Designing an antibody Fv against a zinc ribbon protein

The binder covers a surface of strands and adjoining loops, one of them bearing cysteines, on a zinc ribbon domain-containing protein from Streptomycetaceae. Every structure and outcome described here is computed, and none is measured.

Target sequence: MPVRYRAACPDCRASFELTPGALRLAIGASRRTTFYSFTCPECGAAVRKPAGERIVELLSGGGVSTLRLHPTTS

Starting Fv: VH: QVQLQQPGAELVKPGASVKLSCKASGYTFTDDNMHWVKQRPGRGLEWIGRIFPARDAVKYNEKFKSKATLTVDKPSSTAYMQLSSLTSEDSAVYYCARLKEKLGSSDFYWGQGTTLTVSS VL: QAVVTQESALTTSPGETVTLTCRSSTGAITPRNLVNWVQEKPDHLFTGLIGGFFQRIPGVPARFSGSLIGDKAALTITGAQTEDEAIYFCALEIGNLMVFGGGTKLTVL

The predicted pose of the binder on its target:
């Protein structure tokens, strides 16, 4: 069974399950610049939420695509 | 290759309505939001709103909510913006733009714009 | 109501590095604002340069890069070319709305 993540859209308030392929994880220089994102399948809103260490581990462990943000932001 | 085809010009009278078109090709029309942008000389760019064609879901800039109506025709891959109760303040160039906001495959492709002239 | 501010004009020379900035009235810009940079050339030719997550859009020359500098978003042109003379806009997502900056006219002499 593939890993699934339960998510909600803050704009349209729909709830749904996402596969790792529908999520993206961005790791910045600090916790304030580390977040995950997805497109709401109901309204098309770009949803971005902070990712603390526990969420980073959960998403990375599930195979979510990860981008390290360029050092020029530091 | 992505293409967004817009008519070059429209001339309309004050008080009328107009429906501006944007025909998309070269990508799956329902996958990405279509945005509409207004440009007047010396006034920069103003975001009007967006439509998510898969669900006909719209989001408007509050300034334009009573002026603009965004729709799509999925079979023809065409987005529309209707502008109502036209005044000279509505004379501008109007763009449709496809925004793909995915990590690793972002794109922001713009149509050539439609010049709308509202004149008596 | 959010206001996005850019330099109105900048002048550079071919081969020089120039940085354009974008500031939000609502606070510091973060990667979550999904900053986009677009170029306008005559006549009304708009081309996307940098997408959200500071990713260069395919086909855009490598001399263009996006970043954050302090509280602002930045577009850097490393080794400016004469054809880079254009107007550059940033667009931010703020409160699920898109807000454009006023645009920066870049002159390359």
């Amino acid at each position: 069974m593939p890993v699934r993540y339960r998510a909600a859209c803050p704009d349209c308030r729909a709830s749904f399950e996402l596969t790792p392929g529908a999520l993206r994880l961005a790791i910045g220089a600090s916790r304030r610049t580390t977040f995950y994102s997805f497109t709401c399948p109901e309204c098309g809103a770009a949803v971005r939420k902070p990712a603390g260490e526990r969420i980073v581990e959960l998403l990375s462990g599930g195979g979510v695509s990860t981008l390290r943000l360029h050092p020029t932001t530091s | 290759q992505v293409q967004l085809q817009q008519p070059g010009a429209e001339l309309v009278k004050p008080g009328a309505s107009v429906k501006l078109s944007c025909k998309a090709s070269g990508y799956t029309f329902t996958d990405d939001n279509m945005h509409w942008v207004k440009q007047r000389p010396g006034r920069g760019l103003e975001w009007i709103g967006r439509i998510f064609p898969a669900r006909d879901a719209v989001k408007y800039n509050e300034k334009f909510k009573s002026k603009a109506t965004l729709t799509v025709d999925k079979p023809s891959s065409t987005a529309y913006m209707q502008l109502s109760s036209l005044t000279s303040e509505d004379s501008a160039v109007y763009y449709c733009a496809r925004l793909k906001e995915k990590l690793g495959s972002s794109d922001f492709y713009w149509g050539q714009g439609t010049t709308l002239t509202v004149s008596s | 109501q959010a206001v996005v501010t850019q330099e109105s004009a900048l002048t550079t020379s071919p081969g020089e590095t120039v940085t354009l900035t974008c500031r939000s009235s609502t606070g510091a810009i973060t990667p979550r604002n999904l900053v986009n940079w677009v170029q306008e050339k005559p006549d009304h030719l708009f081309t996307g340069l940098i997408g959200g997550f500071f990713q260069r859009i395919p086909g855009v020359p490598a001399r263009f890069s996006g970043s954050l500098i302090g509280d602002k978003a930045a577009l850097t042109i490393t080794g400016a070319q004469t054809e880079d003379e254009a107007i550059y806009f940033c667009a931010l997502e703020i409160g699920n709305l898109m807000v454009f900056g006023g645009g920066t006219k870049l002159t390359v002499l």

Numbering runs sequentially along each chain and follows no antibody scheme. Each round applies its swaps to the working design, the best Fv so far, and is compared with it.

1. What follows from heavy-chain R55I and K102R with light-chain F53L? Arg55 forms a salt bridge with target Glu42, Lys102 grazes target Thr39, and Phe53 rests against target Phe35.

Result: Computed binding goes down sharply, and the swaps are dropped. No reliable pose emerges, so the new contacts are unknown. Losing a charge pair and an aromatic contact together is a plausible cause.

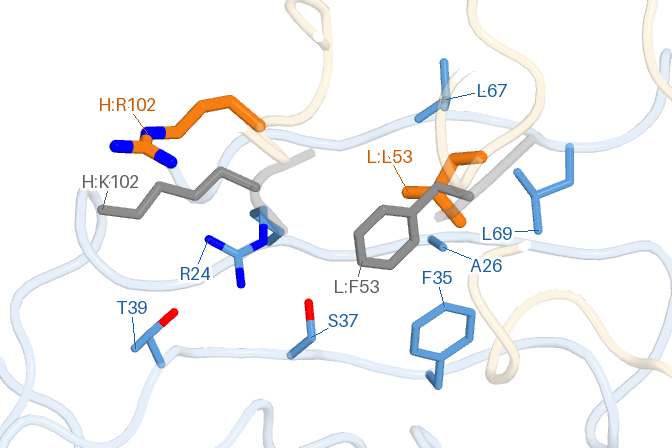
Light-chain F53L and heavy-chain K102R near target Phe35 and Thr39, with old side chains gray, new ones orange and target residues blue. Only one of the repeated predictions is pictured each time, with dashes for its possible hydrogen bonds; the text counts only contacts that most of the models share.

2. How does the Fv fare with heavy-chain N33S and light-chain R32W and N96K? Asn33 hydrogen-bonds to the backbone of target Gly44, and Asn96 to target Asp11. Arg32 lies against target Phe35, Arg48 and Pro50, with a backbone hydrogen bond to Arg48.

Result: Computed binding goes down, so the starting Fv stays. The variant cannot be placed with confidence. Serine may be too short to reach Gly44, and rigid tryptophan may fit poorly where arginine could bend.

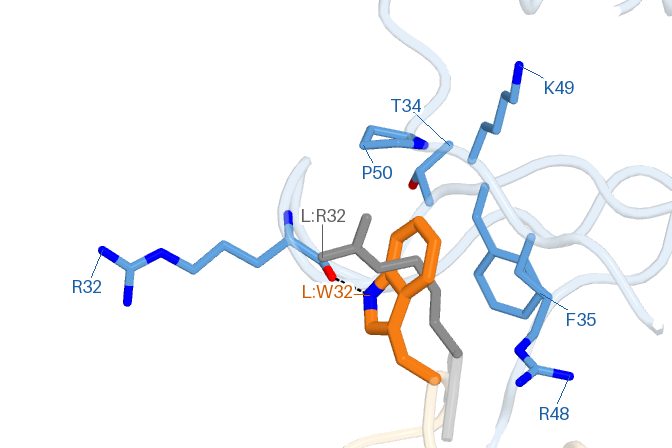
Light-chain R32W beside target Phe35, Arg48 and Pro50.

3. What do heavy-chain N33Q, R50K and F52R do? Asn33 and Arg50 hydrogen-bond to the target backbone at Gly44 and Cys43 respectively, while Phe52 covers the target's cysteine loop from Pro41 to Gly44.

Result: The set is discarded because computed binding goes far down. There is no dependable pose, but backbone hydrogen bonds need precise geometry, which even conservative swaps could spoil. The ring covering the loop is also gone.

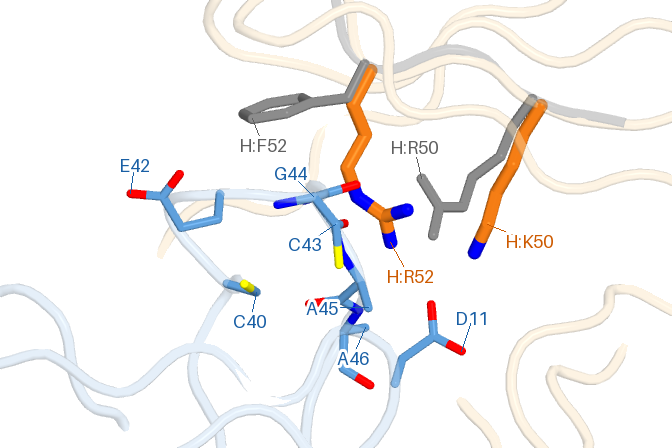
An overlay of heavy-chain F52R and R50K near target Glu42, Cys43 and Gly44.

4. What happens with heavy-chain K100R, L103Y and D107S, all in CDR-H3? Leu103 touches target Arg24 and Leu67, while Lys100 and Asp107 make no lasting contact.

Result: Computed binding goes down, and nothing is kept. Tyr103 meets target Ser65 and Leu67 but leaves Arg24, and the other two positions still lack a steady partner. The cost may come from losing Arg24 or from a change in loop shape.

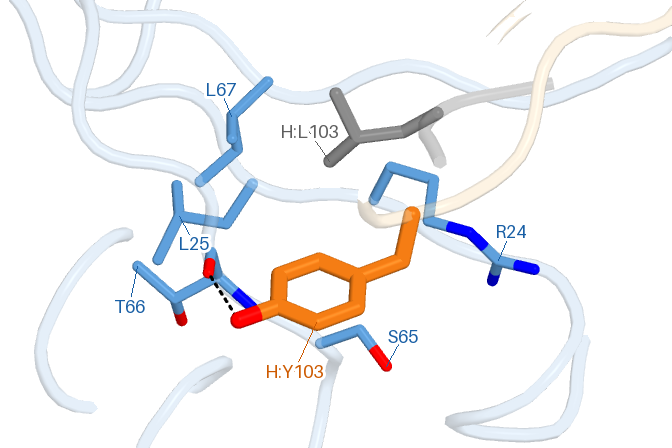
Heavy-chain L103Y with target Arg24, Ser65 and Leu67.

5. What comes of heavy-chain F52P with light-chain R32L and F54V? Phe52 spans target Pro41 to Gly44, Arg32 contacts target Phe35, Arg48 and Pro50, and Phe54 has no regular partner.

Result: The starting Fv remains, as computed binding goes down. The pose shifts, and Pro52 reaches only target Cys43. Leu32 keeps the old neighbors and adds target Lys49 but loses the backbone hydrogen bond, while Val54 brushes target Leu69. Heavy-chain Arg50 trades its bond to Cys43 for a salt bridge with target Asp11, and heavy-chain Arg55 loses its bridge to Glu42. A looser hold on the cysteine loop probably contributes.

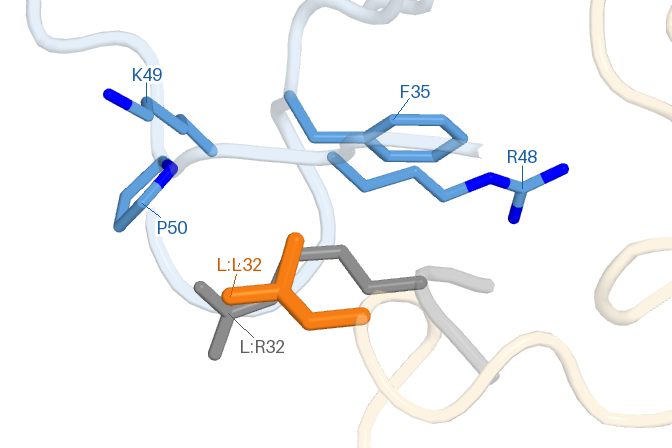
Light-chain R32L among target Phe35, Arg48, Lys49 and Pro50.

6. What is the effect of heavy-chain E101N and L103Y with light-chain N96Q? Glu101 only skims target Ala46, Leu103 sits against target Arg24 and Leu67, and Asn96 hydrogen-bonds to target Asp11.

Result: Computed binding goes up sharply, and all three swaps enter the working design. Asn101 lies against target Thr39, bonds to it through its own backbone, and hydrogen-bonds to the Gly44 backbone. Tyr103 covers target Ala22, Leu23 and Arg24 and makes a backbone hydrogen bond to Ser37. Heavy-chain Gly104 adds another to Thr39, and Gln96 rests on Asp11. CDR-H3 appears to settle along the target strand. Since L103Y also features in round 4, tyrosine alone is an unlikely explanation.

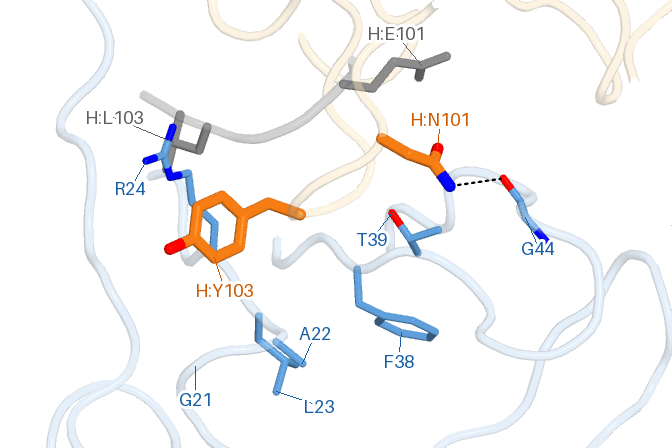
An overlay of heavy-chain L103Y and E101N near target Leu23, Arg24, Thr39 and Gly44.

7. Where do heavy-chain K59H and N101I lead? Lys59 forms a salt bridge with target Asp11, and Asn101 hydrogen-bonds to target Thr39 and Gly44.

Result: Computed binding goes down steeply, and neither swap is kept. His59 merely grazes target Cys43, and the backbone of Ile101 bonds to target Arg24 instead. Heavy-chain Tyr103 loses target Ala22, Leu23 and Ser37, suggesting that CDR-H3 slips out of place in addition to the loss of the salt bridge.

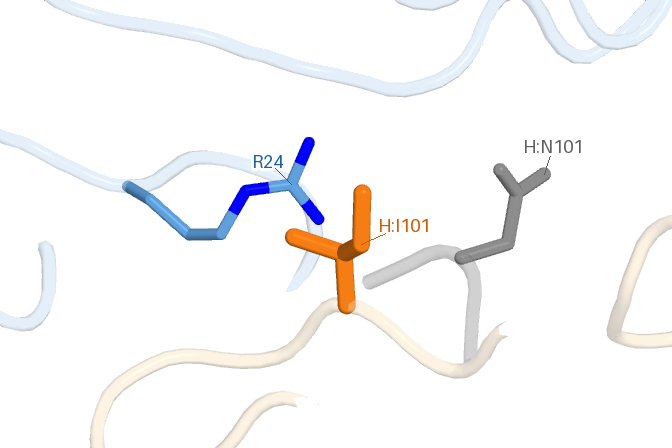
An overlay of heavy-chain N101I beside target Arg24.

8. How do heavy-chain S105G and light-chain L34F play out? Ser105 has no stable contact, and Leu34 leans on target Arg48.

Result: Computed binding goes up, and both swaps join the working design. Phe34 stays on Arg48, and Gly105 lightly touches target Thr39. Heavy-chain Tyr103 exchanges target Ala22 for Ser65, heavy-chain Phe52 gains target Pro41, and light-chain Gln55 gains target Leu67. An aromatic face may suit arginine's flat, charged end, and glycine may ease the loop's turn, but their effects cannot be separated.

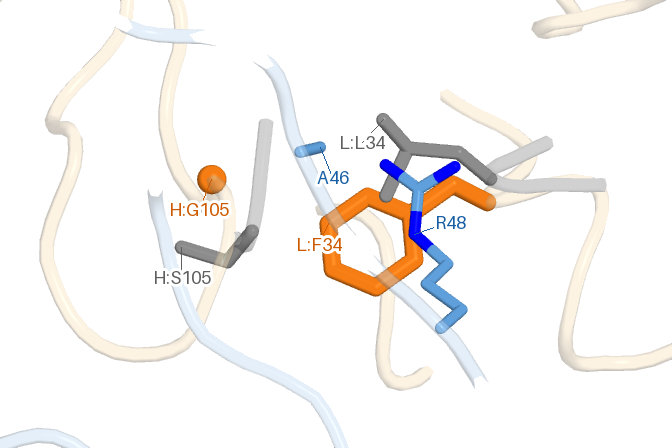
Light-chain L34F and heavy-chain S105G with target Ala46 and Arg48.

9. What about heavy-chain Y103I with light-chain R32N and F34L? Tyr103 contacts target Leu23, Arg24 and Ser65 and bonds to Ser37. Arg32 meets target Phe35, Arg48 and Pro50, and Phe34 also lies on Arg48.

Result: These swaps send computed binding far down and are set aside. Ile103 retains only Arg24, Asn32 loses Pro50, and Leu34 still reaches Arg48. Light-chain Phe53 also loses target Arg24. The smaller side chains probably cover too little surface, and branched isoleucine may disfavor the backbone bond to Ser37.

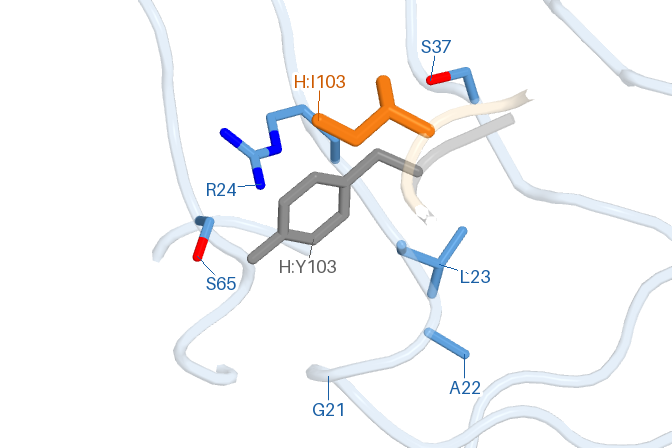
Heavy-chain Y103I near target Leu23, Arg24, Ser37 and Ser65.

10. What do heavy-chain N33T and R55W bring? Asn33 bonds to the backbone of target Gly44, and Arg55 pairs with target Glu42.

Result: Computed binding goes down by a wide margin, leaving the working design unchanged. Thr33 touches Gly44 without a hydrogen bond. Trp55 lies on Glu42 and bonds to the target Pro41 backbone, but offers no charge. Heavy-chain Arg50 leaves target Cys43 for Asp11 and Ala45. The new contacts apparently cannot replace the original polar network.

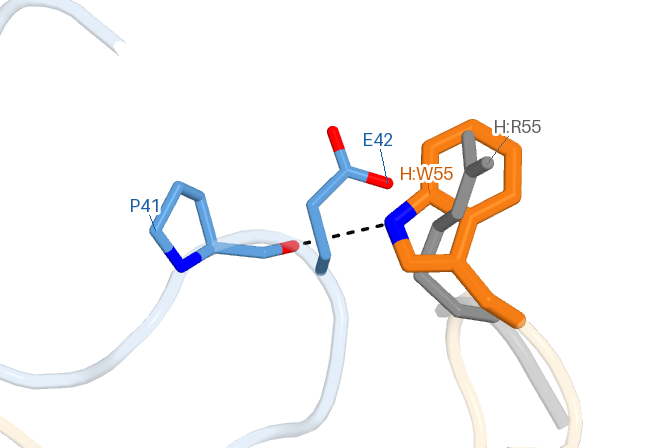
Heavy-chain R55W beside target Pro41 and Glu42.

11. How does the Fv respond to heavy-chain F52R, Y103L and G105N? Phe52 covers target Pro41 to Gly44, Tyr103 engages target Leu23, Arg24, Ser37 and Ser65, and Gly105 skims target Thr39.

Result: None is kept, because computed binding goes down heavily. Arg52 finds no lasting partner, and Asn105 only brushes Arg24. Leu103 contacts target Ala22 to Arg24 and preserves the Ser37 bond. The missing Phe52 ring is therefore the leading suspect, although it is not tested alone.

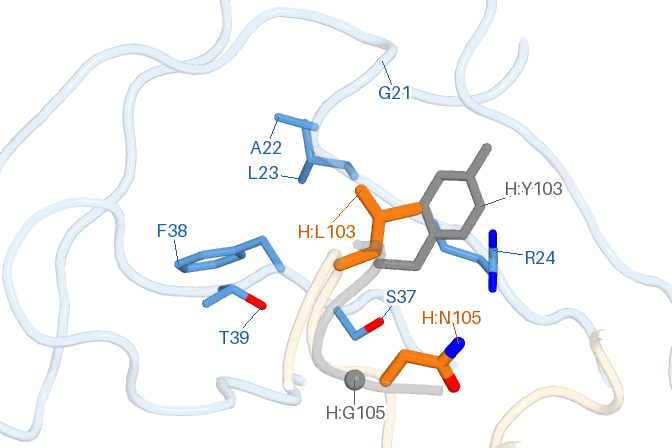
Heavy-chain Y103L and G105N near target Leu23, Arg24, Ser37 and Thr39.

12. What follows from heavy-chain N101K with light-chain P31R and F53T? Asn101 holds target Thr39, Pro31 nestles against target Thr33, Phe35 and Leu69, and Phe53 contacts target Arg24, Ala26, Phe35 and Leu67.

Result: Computed binding goes far down, and the working design stands. No trustworthy pose is available. The largely nonpolar patch around Phe35 is likely a poor match for a long charged residue and a small polar one, and lysine may unsettle CDR-H3.

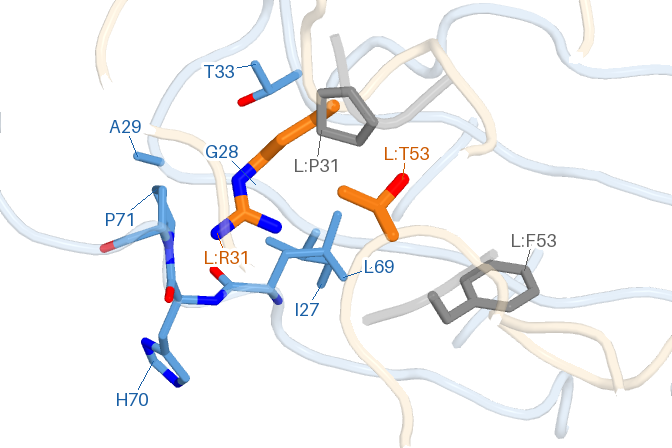
An overlay of light-chain F53T and P31R near target Ile27, Thr33 and Leu69.

13. What happens with heavy-chain R55K and light-chain F53W? Arg55 makes the salt bridge to target Glu42, and Phe53 sits among target Arg24, Ala26, Phe35 and Leu67.

Result: Computed binding holds about level, and the swaps are not adopted. Lys55 keeps the bridge, while Trp53 keeps the same neighbors and adds target Ser37. Some contacts elsewhere lapse, including the bond from heavy-chain Arg50 to target Cys43. Retaining the charge and an aromatic ring seems to make the pair tolerable, though opposing effects could cancel.

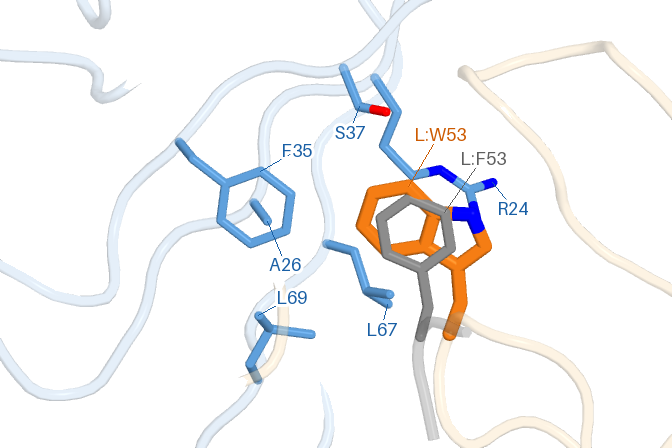
Light-chain F53W among target Arg24, Ala26, Phe35, Ser37 and Leu67.

14. What comes of heavy-chain R50L and R55E with light-chain R32A? Arg50 bonds to the target Cys43 backbone, Arg55 pairs with target Glu42, and Arg32 stretches over target Phe35, Arg48 and Pro50.

Result: Computed binding goes down greatly, and the swaps are dropped. The pose is too uncertain to read. Glutamate would be expected to repel Glu42, leucine's side chain cannot hydrogen-bond, and alanine covers little surface.

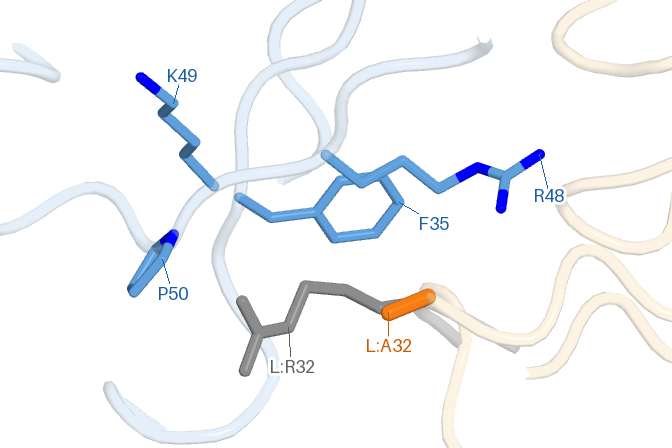
An overlay of light-chain R32A beside target Phe35, Arg48 and Pro50.

15. What is the effect of heavy-chain R50T, Y103K and G104D? Arg50 bonds to target Cys43, Tyr103 engages target Leu23, Arg24, Ser37 and Ser65, and the Gly104 backbone bonds to target Thr39 and Arg48.

Result: The working design stays, as computed binding goes down steeply. No convincing pose is found. Aspartate may crowd the space glycine occupies, lysine may be repelled by Arg24, and threonine probably falls short of Cys43.

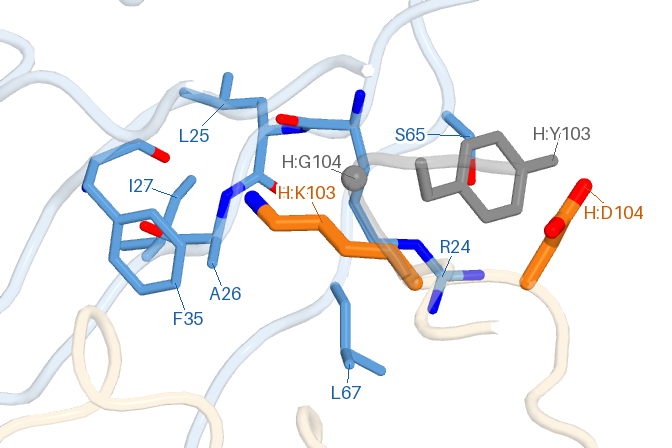
An overlay of heavy-chain Y103K and G104D near target Arg24, Ser65 and Leu67.

The best design overall comes from round 8. It carries heavy-chain E101N, L103Y and S105G with light-chain L34F and N96Q. Its computed binding is far above that of the start, and its interface is predicted with confidence.

Final Fv: VH: QVQLQQPGAELVKPGASVKLSCKASGYTFTDDNMHWVKQRPGRGLEWIGRIFPARDAVKYNEKFKSKATLTVDKPSSTAYMQLSSLTSEDSAVYYCARLKNKYGGSDFYWGQGTTLTVSS VL: QAVVTQESALTTSPGETVTLTCRSSTGAITPRNFVNWVQEKPDHLFTGLIGGFFQRIPGVPARFSGSLIGDKAALTITGAQTEDEAIYFCALEIGQLMVFGGGTKLTVL

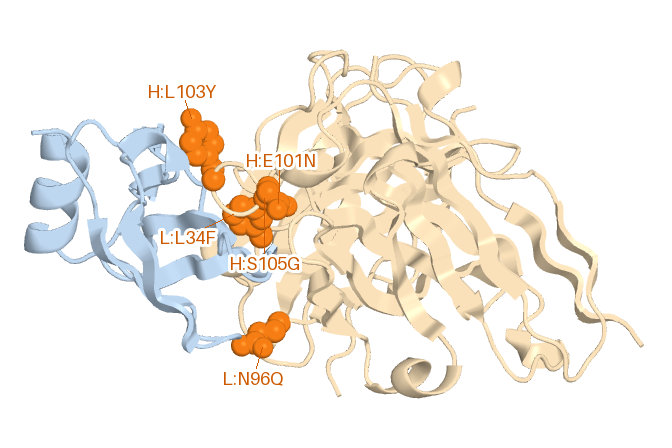
The whole final complex, with the target pale blue, the binder pale orange and side chains that differ from the start as orange spheres.

Because the swaps come in groups, preferences at single positions are inferences. At the target's cysteine loop, the predictions favor hydrogen-bond donors with the reach of heavy-chain Asn33 and Arg50, an aromatic ring at heavy-chain 52, and a positive charge at heavy-chain 55 facing Glu42. Along target Ser37 to Thr39, they favor backbone hydrogen bonds from a CDR-H3 bearing Asn101, Tyr103, Gly104 and Gly105.

On the light chain, the predictions favor Pro31 and an aromatic residue at 53 around target Phe35. They also favor long Arg32, aromatic Phe34 and acidic Glu93 around target Arg48, with an amide at 96 facing target Asp11. Changes to avoid are those that shrink the contacting rings, remove the charge opposite Glu42, add charge beside the nonpolar patch, or pull CDR-H3 away from the target strand.